A helical minibinder and its interface with a bacterial restriction endonuclease

The starting design is an 80-residue minibinder that rests three helices against the strands and loops of its target, a bacterial restriction endonuclease.

Target sequence: MDTQTIEILGRNRLIDELLVAGLEVALPLRDRGIDLVAYVDLAAVVSRFAAVPIQMKVASTRAFSIDTKYAKISNLVIAYVWGLRAPEHAQSFALTYSEAVDIAKAMGWTETASWAKGAYSTSAPSKKLCELLAPYKMSPDAWRKKVSTITNIPLKKSPQSNRR

Starting binder sequence: SEEARQRRELARLFRELGDLAFALFVENRGDRRKKNAYAAVVFEAQELARNSRDPGHPLDETFEELRQIYRDLERIKAGI

Structure prediction before any mutation:
């Protein structure tokens, strides 16, 4: 399965999860390192909307990376999608930059030469890393909670539809 | 300094474009494609307003980004 197909499958999965969570999704017009924008349309209640930019990191099996340049993007969520070789078994994780740094600290990565140069990545996530990621596994309810926390806007739980 | 003045002016212009994009977002809420496109512009303009004040963002690139936001708004209006 080629890289373009993996990216399409990952994006479709994230869009599905976000829509089921009751969020709206915008696709940026130009590639500036943001793949999706999840938002809540508050214009009927307040003259604004709240947005969470999403950088996706997709893999046919497993991979994990953090780039320190992400510190500069307000409200950024880094969304990892694993297992896209068998999409029906794929899973997603979502971290703010601060949460990703906390994982990097727990893994000892912040002490490496790679980190000093602005990034750390692995194509073979360890058992320890997988355990640290478990609390960040996404479902529509988990997406709603993450967006609510980031934007500081309480969001109502959507009725759960049958998963497909 | 002159650079600081230019950065404040750029930030103001990006905020104004973000406000325009938001008005267009509201006006076009019944058209999901345009609504979502304008929402993306609102987000980008807000980020650029913030980043334009950072000396680490080259001024020439920031001016080009301003022109690109204007083009994006025109393309959305035209129904791209």
């Amino acid at each position: 399965m080629d890289t373009q197909t993996i990216e399409i499958l990952g994006r479709n999965r994230l869009i599905d999860e976000l829509l089921v969570a009751g969020l709206e999704v915008a696709l940026p017009l130009r590639d500036r390192g943001i793949d999706l924008v999840a938002y809540v349309d508050l214009a009927a209640v307040v003259s604004r909307f709240a947005a969470v930019p999403i950088q996706m990191k997709v893999a046919s099996t497993r991979a994990f990376s953090i780039d320190t340049k992400y510190a500069k993007i307000s409200n950024l969520v880094i969304a990892y999608v694993w297992g896209l070789r068998a999409p029906e078994h794929a899973q997603s994780f979502a971290l703010t930059y601060s949460e990703a740094v906390d994982i990097a600290k727990a893994m000892g990565w912040t002490e490496t030469a790679s980190w000093a140069k602005g990034a750390y990545s692995t194509s073979a996530p360890s058992k320890k890393l997988c355990e640290l990621l478990a609390p960040y596994k996404m479902s529509p309810d988990a997406w709603r909670k993450k967006v609510s926390t980031i934007t500081n806007i309480p969001l109502k739980k959507s009725p759960q539809s049958n998963r497909r | 300094s002159e650079e600081a003045r230019q950065r404040r002016e750029l930030a103001r212009l990006f905020r104004e474009l973000g406000d325009l994009a938001f008005a267009l977002f509201v006006e076009n809420r019944g058209d999901r494609r345009k609504k979502n496109a304008y929402a993306a512009v609102v987000f980008e303009a807000q980020e650029l307003a913030r980043n334009s004040r950072d000396p680490g963002h080259p001024l020439d690139e920031t001016f080009e980004e301003l022109r690109q936001i204007y083009r994006d708004l025109e393309r959305i209006k035209a129904g791209i």

On the binder's first helix, Phe22 and Phe25 cover target residues including Tyr39, Asp41 and Phe49. The second helix runs across the site, with Lys35 pairing with the target's Glu24 and Asp41, and Ala39, Val42 and Phe43 meeting a largely nonpolar surface. Binder Glu44, together with Glu65 and Asp72 of the third helix, faces a target loop bearing Arg30 and Arg32. All structures and outcomes here are computed predictions, and none has been confirmed by experiment.

With leucine in place of Asn36 on the binder, predicted binding is down relative to the starting design. The asparagine, on the second helix, lies against the target's Ala26 and hydrogen bonds to its Tyr39 and the backbone of its Val25. Leucine still touches Tyr39, but its side chain cannot form either bond, which suggests that this spot suits a polar group. Asn36 stays.

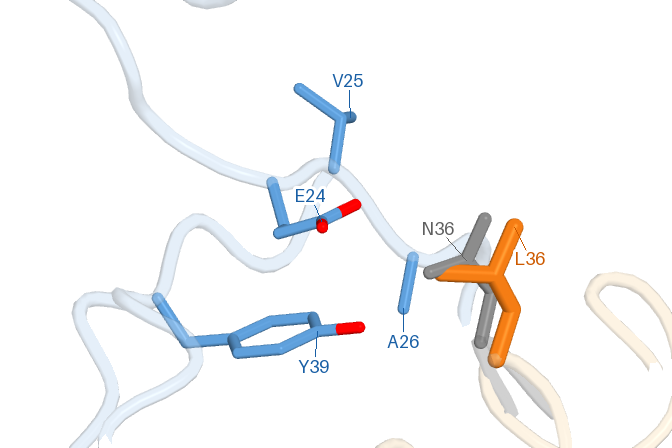
Leucine (orange) in place of binder Asn36 (gray), with target Glu24, Val25, Ala26 and Tyr39 in blue. Here and below, any dashes link polar atoms that lie close in one sampled model; the text follows the consensus of the predictions, so the two can differ.

When the binder is modified with glutamine in place of Lys35, its modelled affinity falls sharply. The lysine forms salt bridges with the target's Glu24 and Asp41 and lies along Tyr39, whereas the shorter, neutral glutamine only grazes Tyr39 and Asp41. The likely cost is the loss of a positive charge beside this acidic patch, and the lysine is retained.

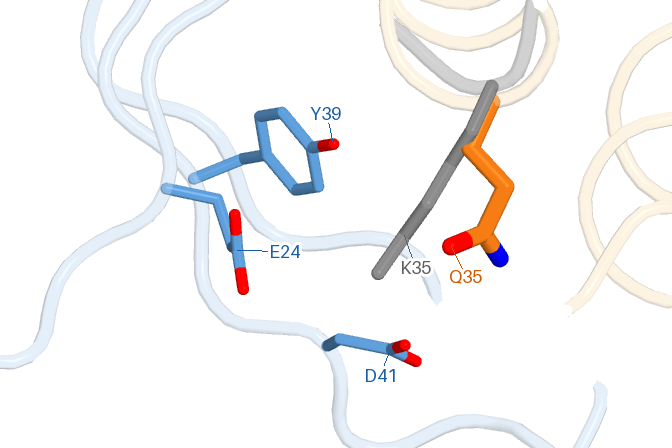
Glutamine in place of binder Lys35, with target Glu24, Tyr39 and Asp41.

Arginine in place of binder Glu65 is predicted to destabilize the complex greatly. The glutamate pairs with both Arg30 and Arg32 of the target. Arginine still reaches Arg32, but now sets one positive charge next to another, probably turning attraction into repulsion. The starting sequence remains the working design, the best so far and the basis for each new variant.

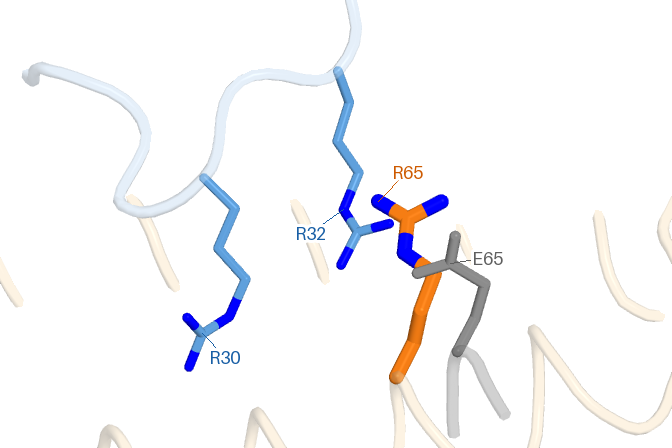
Arginine in place of binder Glu65, with target Arg30 and Arg32.

Aspartate is tried in place of binder Asn36, and binding holds about steady in the model. It keeps the contact with target Ala26 and the hydrogen bond to Tyr39, although it loses the bond to the Val25 backbone and sits near the similarly charged Glu24. Set beside the leucine variant, this suggests that the retained contacts matter more than the backbone bond. The edit is not carried forward.

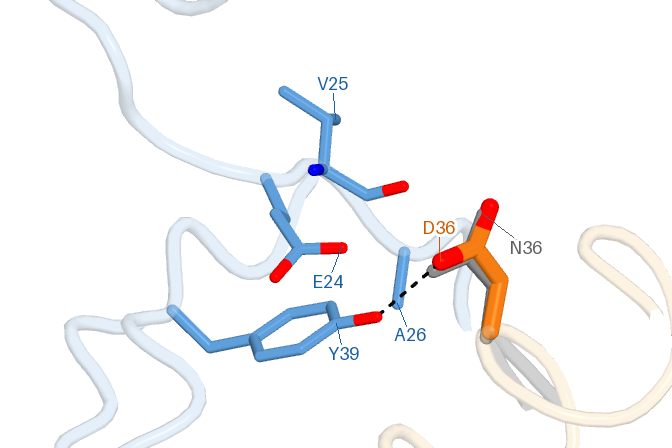
Aspartate in place of binder Asn36, with target Glu24, Val25, Ala26 and Tyr39.

With leucine in place of Ala37 and methionine in place of Glu47 on the binder's second helix, predicted binding is up on the working design. Ala37 has no stable target contact, and leucine just reaches the target's Leu29. Glu47 only skims target Ile73 and Ser74, while methionine settles against Arg32, whose long side chain offers nonpolar surface as well as charge. Added packing may explain the gain, but neither edit can be credited alone. Both enter the working design.

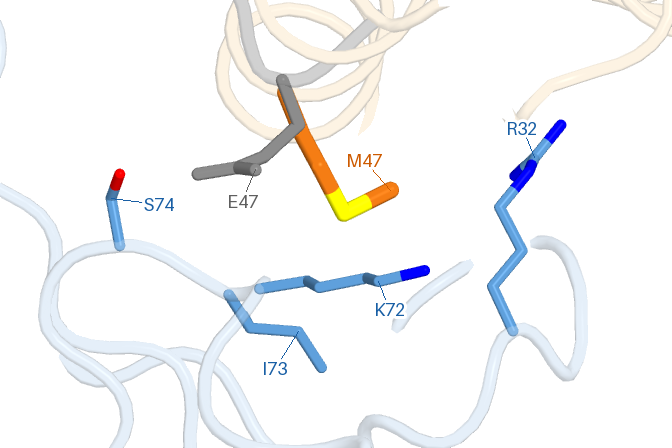
Methionine in place of binder Glu47, with target Arg32, Lys72, Ile73 and Ser74.

When the binder takes phenylalanine in place of Asn36 and tyrosine in place of Ala39, its expected affinity falls steeply. Beforehand, the asparagine hydrogen bonds to the target's Val25 and Tyr39, and the alanine nestles against the target's Tyr39 and Phe49. The variant cannot be placed reliably on the target, so its contacts are unknown. Two aromatic rings may overcrowd a close fit, though their effects cannot be separated. Neither is kept.

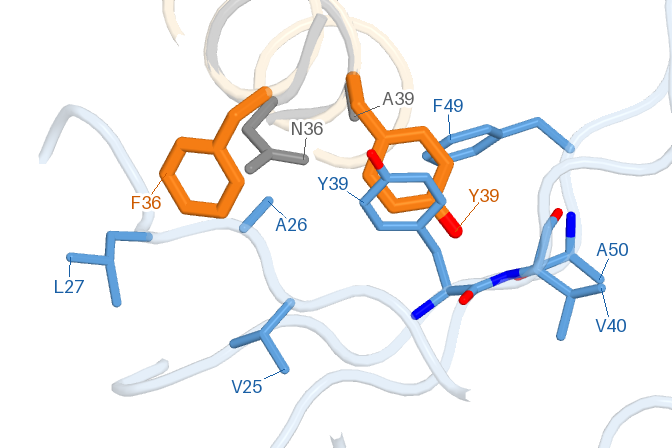
Phenylalanine and tyrosine in place of binder Asn36 and Ala39, overlaid on the earlier design's pose, with target residues including Val25, Ala26, Tyr39 and Phe49.

Tyrosine in place of binder Glu65 leaves the computed stability of the complex about the same. The salt bridge to target Arg32 gives way to a ring lying against that arginine, and binder Gln68 gains a hydrogen bond to it. These contacts may compensate for the lost pairing, so a negative charge appears dispensable here, even though a positive one fares badly. The working design keeps Glu65.

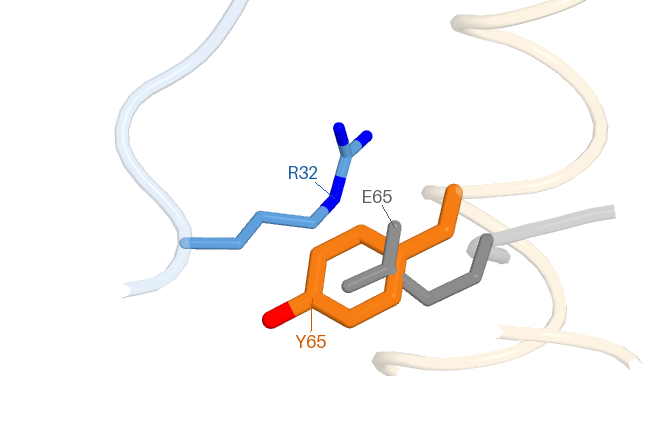
Tyrosine in place of binder Glu65, with target Arg32.

Lysine is tried in place of binder Tyr70, and binding rises according to the model. Neither side chain at this third-helix position makes lasting contact with the target. Elsewhere, binder Phe25 parts from target Asp41, and binder Asn36 loses its bond to the Val25 backbone, so the contacts do not explain the gain. Lys70 joins the working design.

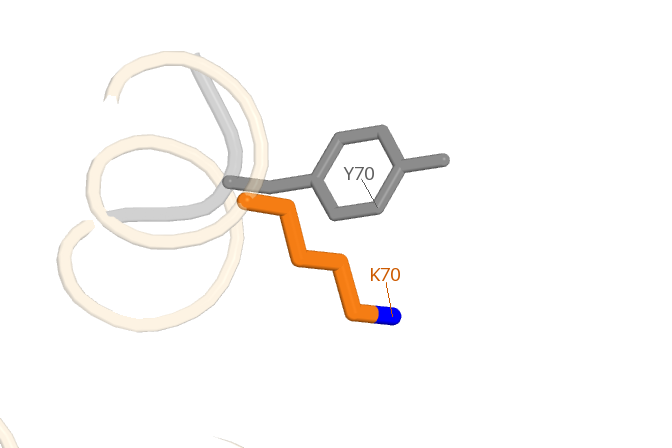
Lysine in place of binder Tyr70, with no target residue near enough to be drawn.

With isoleucine in place of Phe43 and phenylalanine in place of Gln68 on the binder, predicted binding is roughly level with the working design. Isoleucine keeps the target's Val37 and Pro53 and exchanges Ile34 for Phe49 and Ala51, so this patch seems to accept another hydrophobic shape. Phe68 stays against target Arg30 without the glutamine's hydrogen bond, and binder Asp72 loses its salt bridge there. Gains and losses may cancel, and neither edit is adopted.

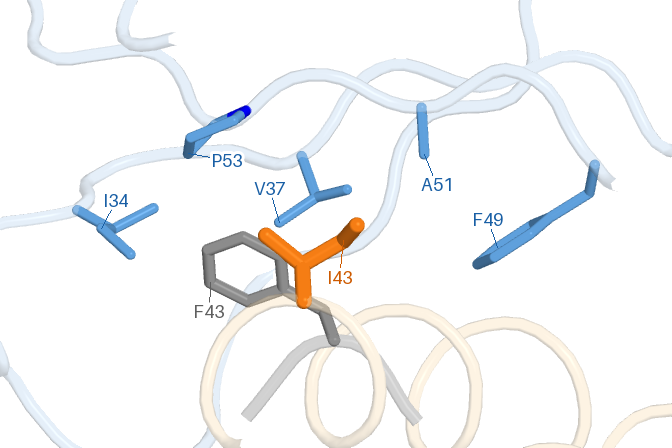
Isoleucine in place of binder Phe43, with target Ile34, Val37, Phe49, Ala51 and Pro53.

When the binder's first helix receives glutamate in place of Leu20 and leucine in place of Phe25, modelled affinity rises. Position 20 has no persistent target contact in either form. At position 25, a ring resting on target Tyr39 becomes a smaller side chain touching Leu42 and Phe49. Binder Asn36 regains its backbone bond and Phe43 reaches target Phe49, although binder Arg29 loses its salt bridge to Asp41. A better fit around Phe49 is plausible, but the glutamate may also contribute. Both edits are carried forward.

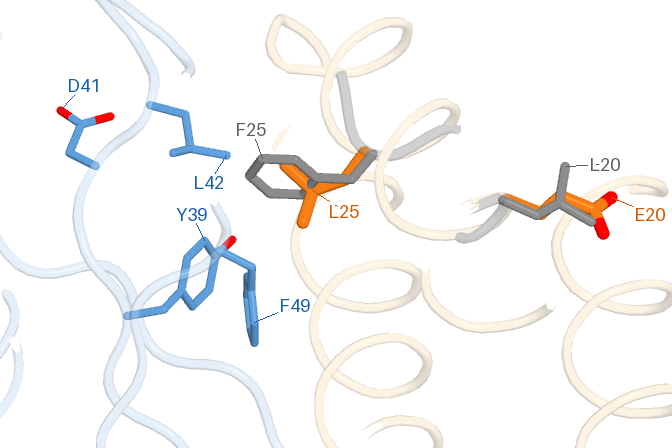
Leucine in place of binder Phe25 and glutamate in place of Leu20, with target Tyr39, Asp41, Leu42 and Phe49.

Leucine in place of binder Ala39 is predicted to destabilize the complex severely. The alanine's methyl group fits against the target's Tyr39 and Phe49, and with leucine the model finds no dependable arrangement of the two proteins. Since this edit comes alone, it points to a lack of room for a larger side chain, consistent with the earlier variant carrying tyrosine here. Ala39 stays.

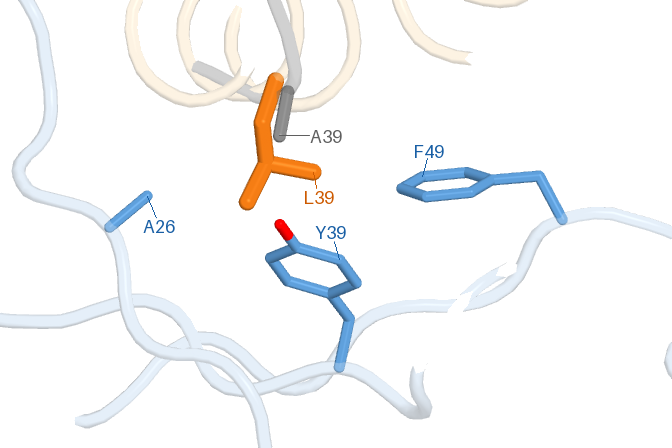
Leucine in place of binder Ala39, with target Ala26, Tyr39 and Phe49.

Tyrosine in place of binder Phe22 is tried with phenylalanine in place of Glu65, and computed binding drops. Phe22 lies against target Arg48 and Phe49. Tyrosine leaves Arg48, touches Ala44 through Val46, and hydrogen bonds to Asp41 and the Ala43 backbone. Phe65 keeps contact with target Arg32 but cannot form the salt bridge. The new bonds apparently fail to offset the losses, which include binder Leu25's contact with target Leu42. Either edit could be responsible, and both are set aside.

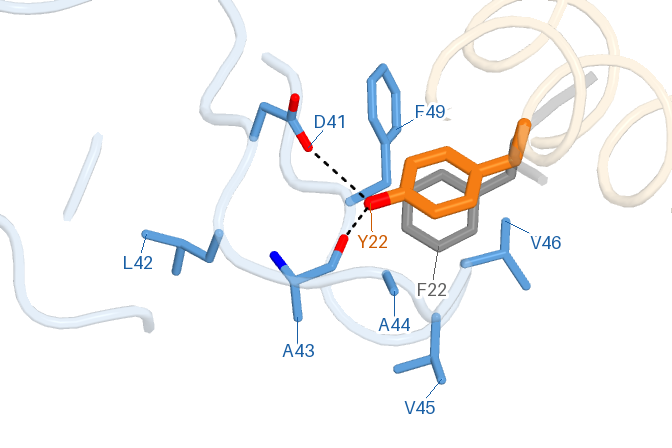
Tyrosine in place of binder Phe22, with target Asp41 through Val46 and Phe49.

With tyrosine in place of Leu25 and phenylalanine in place of Val26 on the binder, predicted binding is far below that of the working design. The tyrosine trades target Leu42 for Tyr39 and a hydrogen bond to Asp41, while Phe26 brushes Ala43 from a position previously without stable contact. Binder Phe22, Lys35 and Ala40 lose packing against target Arg48, Glu24 and Leu29, respectively. The combined bulk may shift how the binder sits, and the pair is dropped.

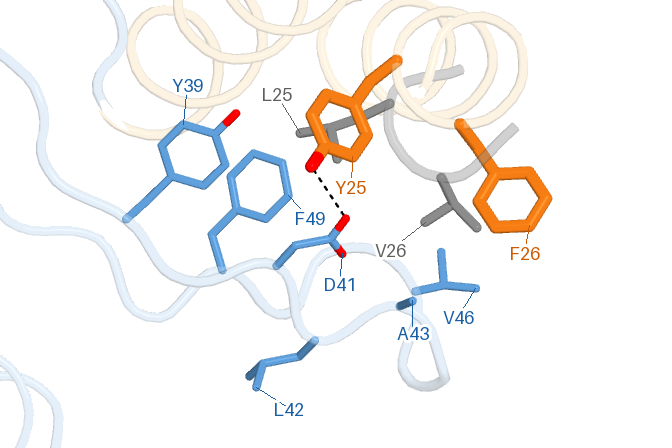
Tyrosine and phenylalanine in place of binder Leu25 and Val26, with target residues including Tyr39, Asp41, Leu42, Ala43 and Phe49.

When the binder is given serine in place of Val41 and tryptophan in place of Glu44, its expected affinity falls. Position 41 only grazes target Leu29 either way. Glu44 lies against Leu29 and pairs with Arg30 and Arg32, whereas tryptophan rests on Arg32 and Ile34, which binder Met47 and Phe43 cease to contact. The ring may displace its neighbors while forfeiting two salt bridges, though serine's weak helix preference could also matter. Neither edit is retained.

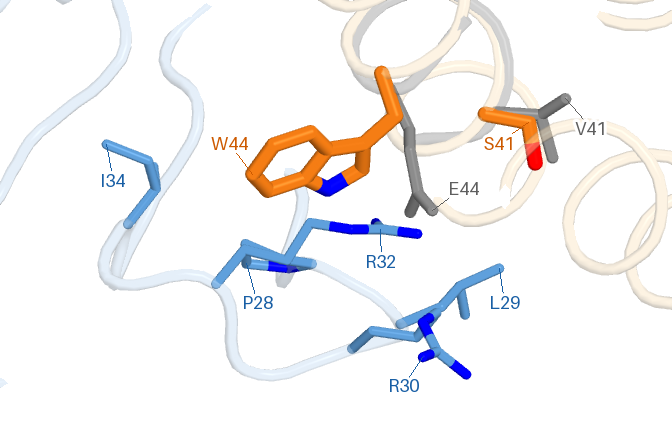
Tryptophan in place of binder Glu44 and serine in place of Val41, with target Pro28, Leu29, Arg30, Arg32 and Ile34.

Arginine in place of binder Glu65, together with phenylalanine in place of Asp72, strongly destabilizes the modelled complex. The salt bridges from Glu65 to target Arg32 and from Asp72 to Arg30 both disappear. Phe72 keeps contact with Leu29, but Arg65 sits against the positively charged Arg30, and binder Glu44 loses its pairing with Arg32. Repulsion is again a likely contributor, as with Arg65 alone, and the working design stands.

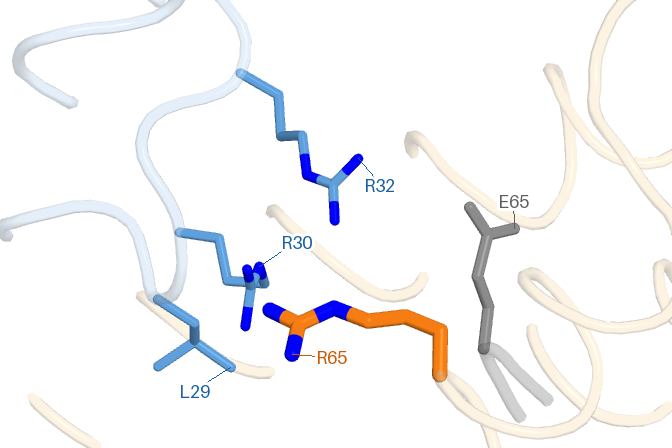
Arginine in place of binder Glu65, with target Leu29, Arg30 and Arg32.

The best design overall therefore carries Glu20, Leu25, Leu37, Met47 and Lys70. It is predicted to bind far better than the starting design, and its interface is modelled with confidence.

Final binder sequence: SEEARQRRELARLFRELGDEAFALLVENRGDRRKKNLYAAVVFEAQMLARNSRDPGHPLDETFEELRQIKRDLERIKAGI

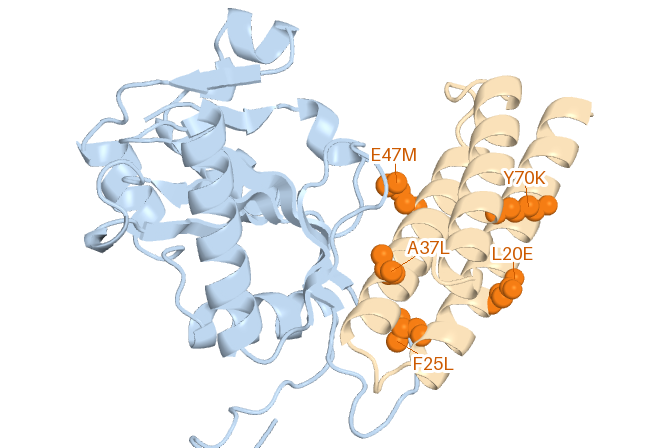
The whole final complex, with the target pale blue, the binder pale orange and the side chains that differ from the start as orange spheres.

The predictions favor a binder whose second helix lies close to the target's strands. That means a small residue at binder position 39, a hydrogen-bonding side chain at 36 directed toward target Tyr39, and a positive charge at 35 beside target Glu24, which binder Arg32 also pairs with in the final model. Hydrophobic side chains at binder positions 22, 25, 42 and 43 surround target Phe49. Leucine at 25 and methionine at 47 belong to the best design, though each is supported only as part of a pair of edits.

Toward the target's Arg30 and Arg32, the predictions favor keeping acids at binder positions 44, 65 and 72, with tyrosine tolerated at 65. They argue most directly against arginine at 65, glutamine at 35 and leucine at 36 or 39, and, on the evidence of paired edits, against added aromatic bulk at 25 and 26 or at 44.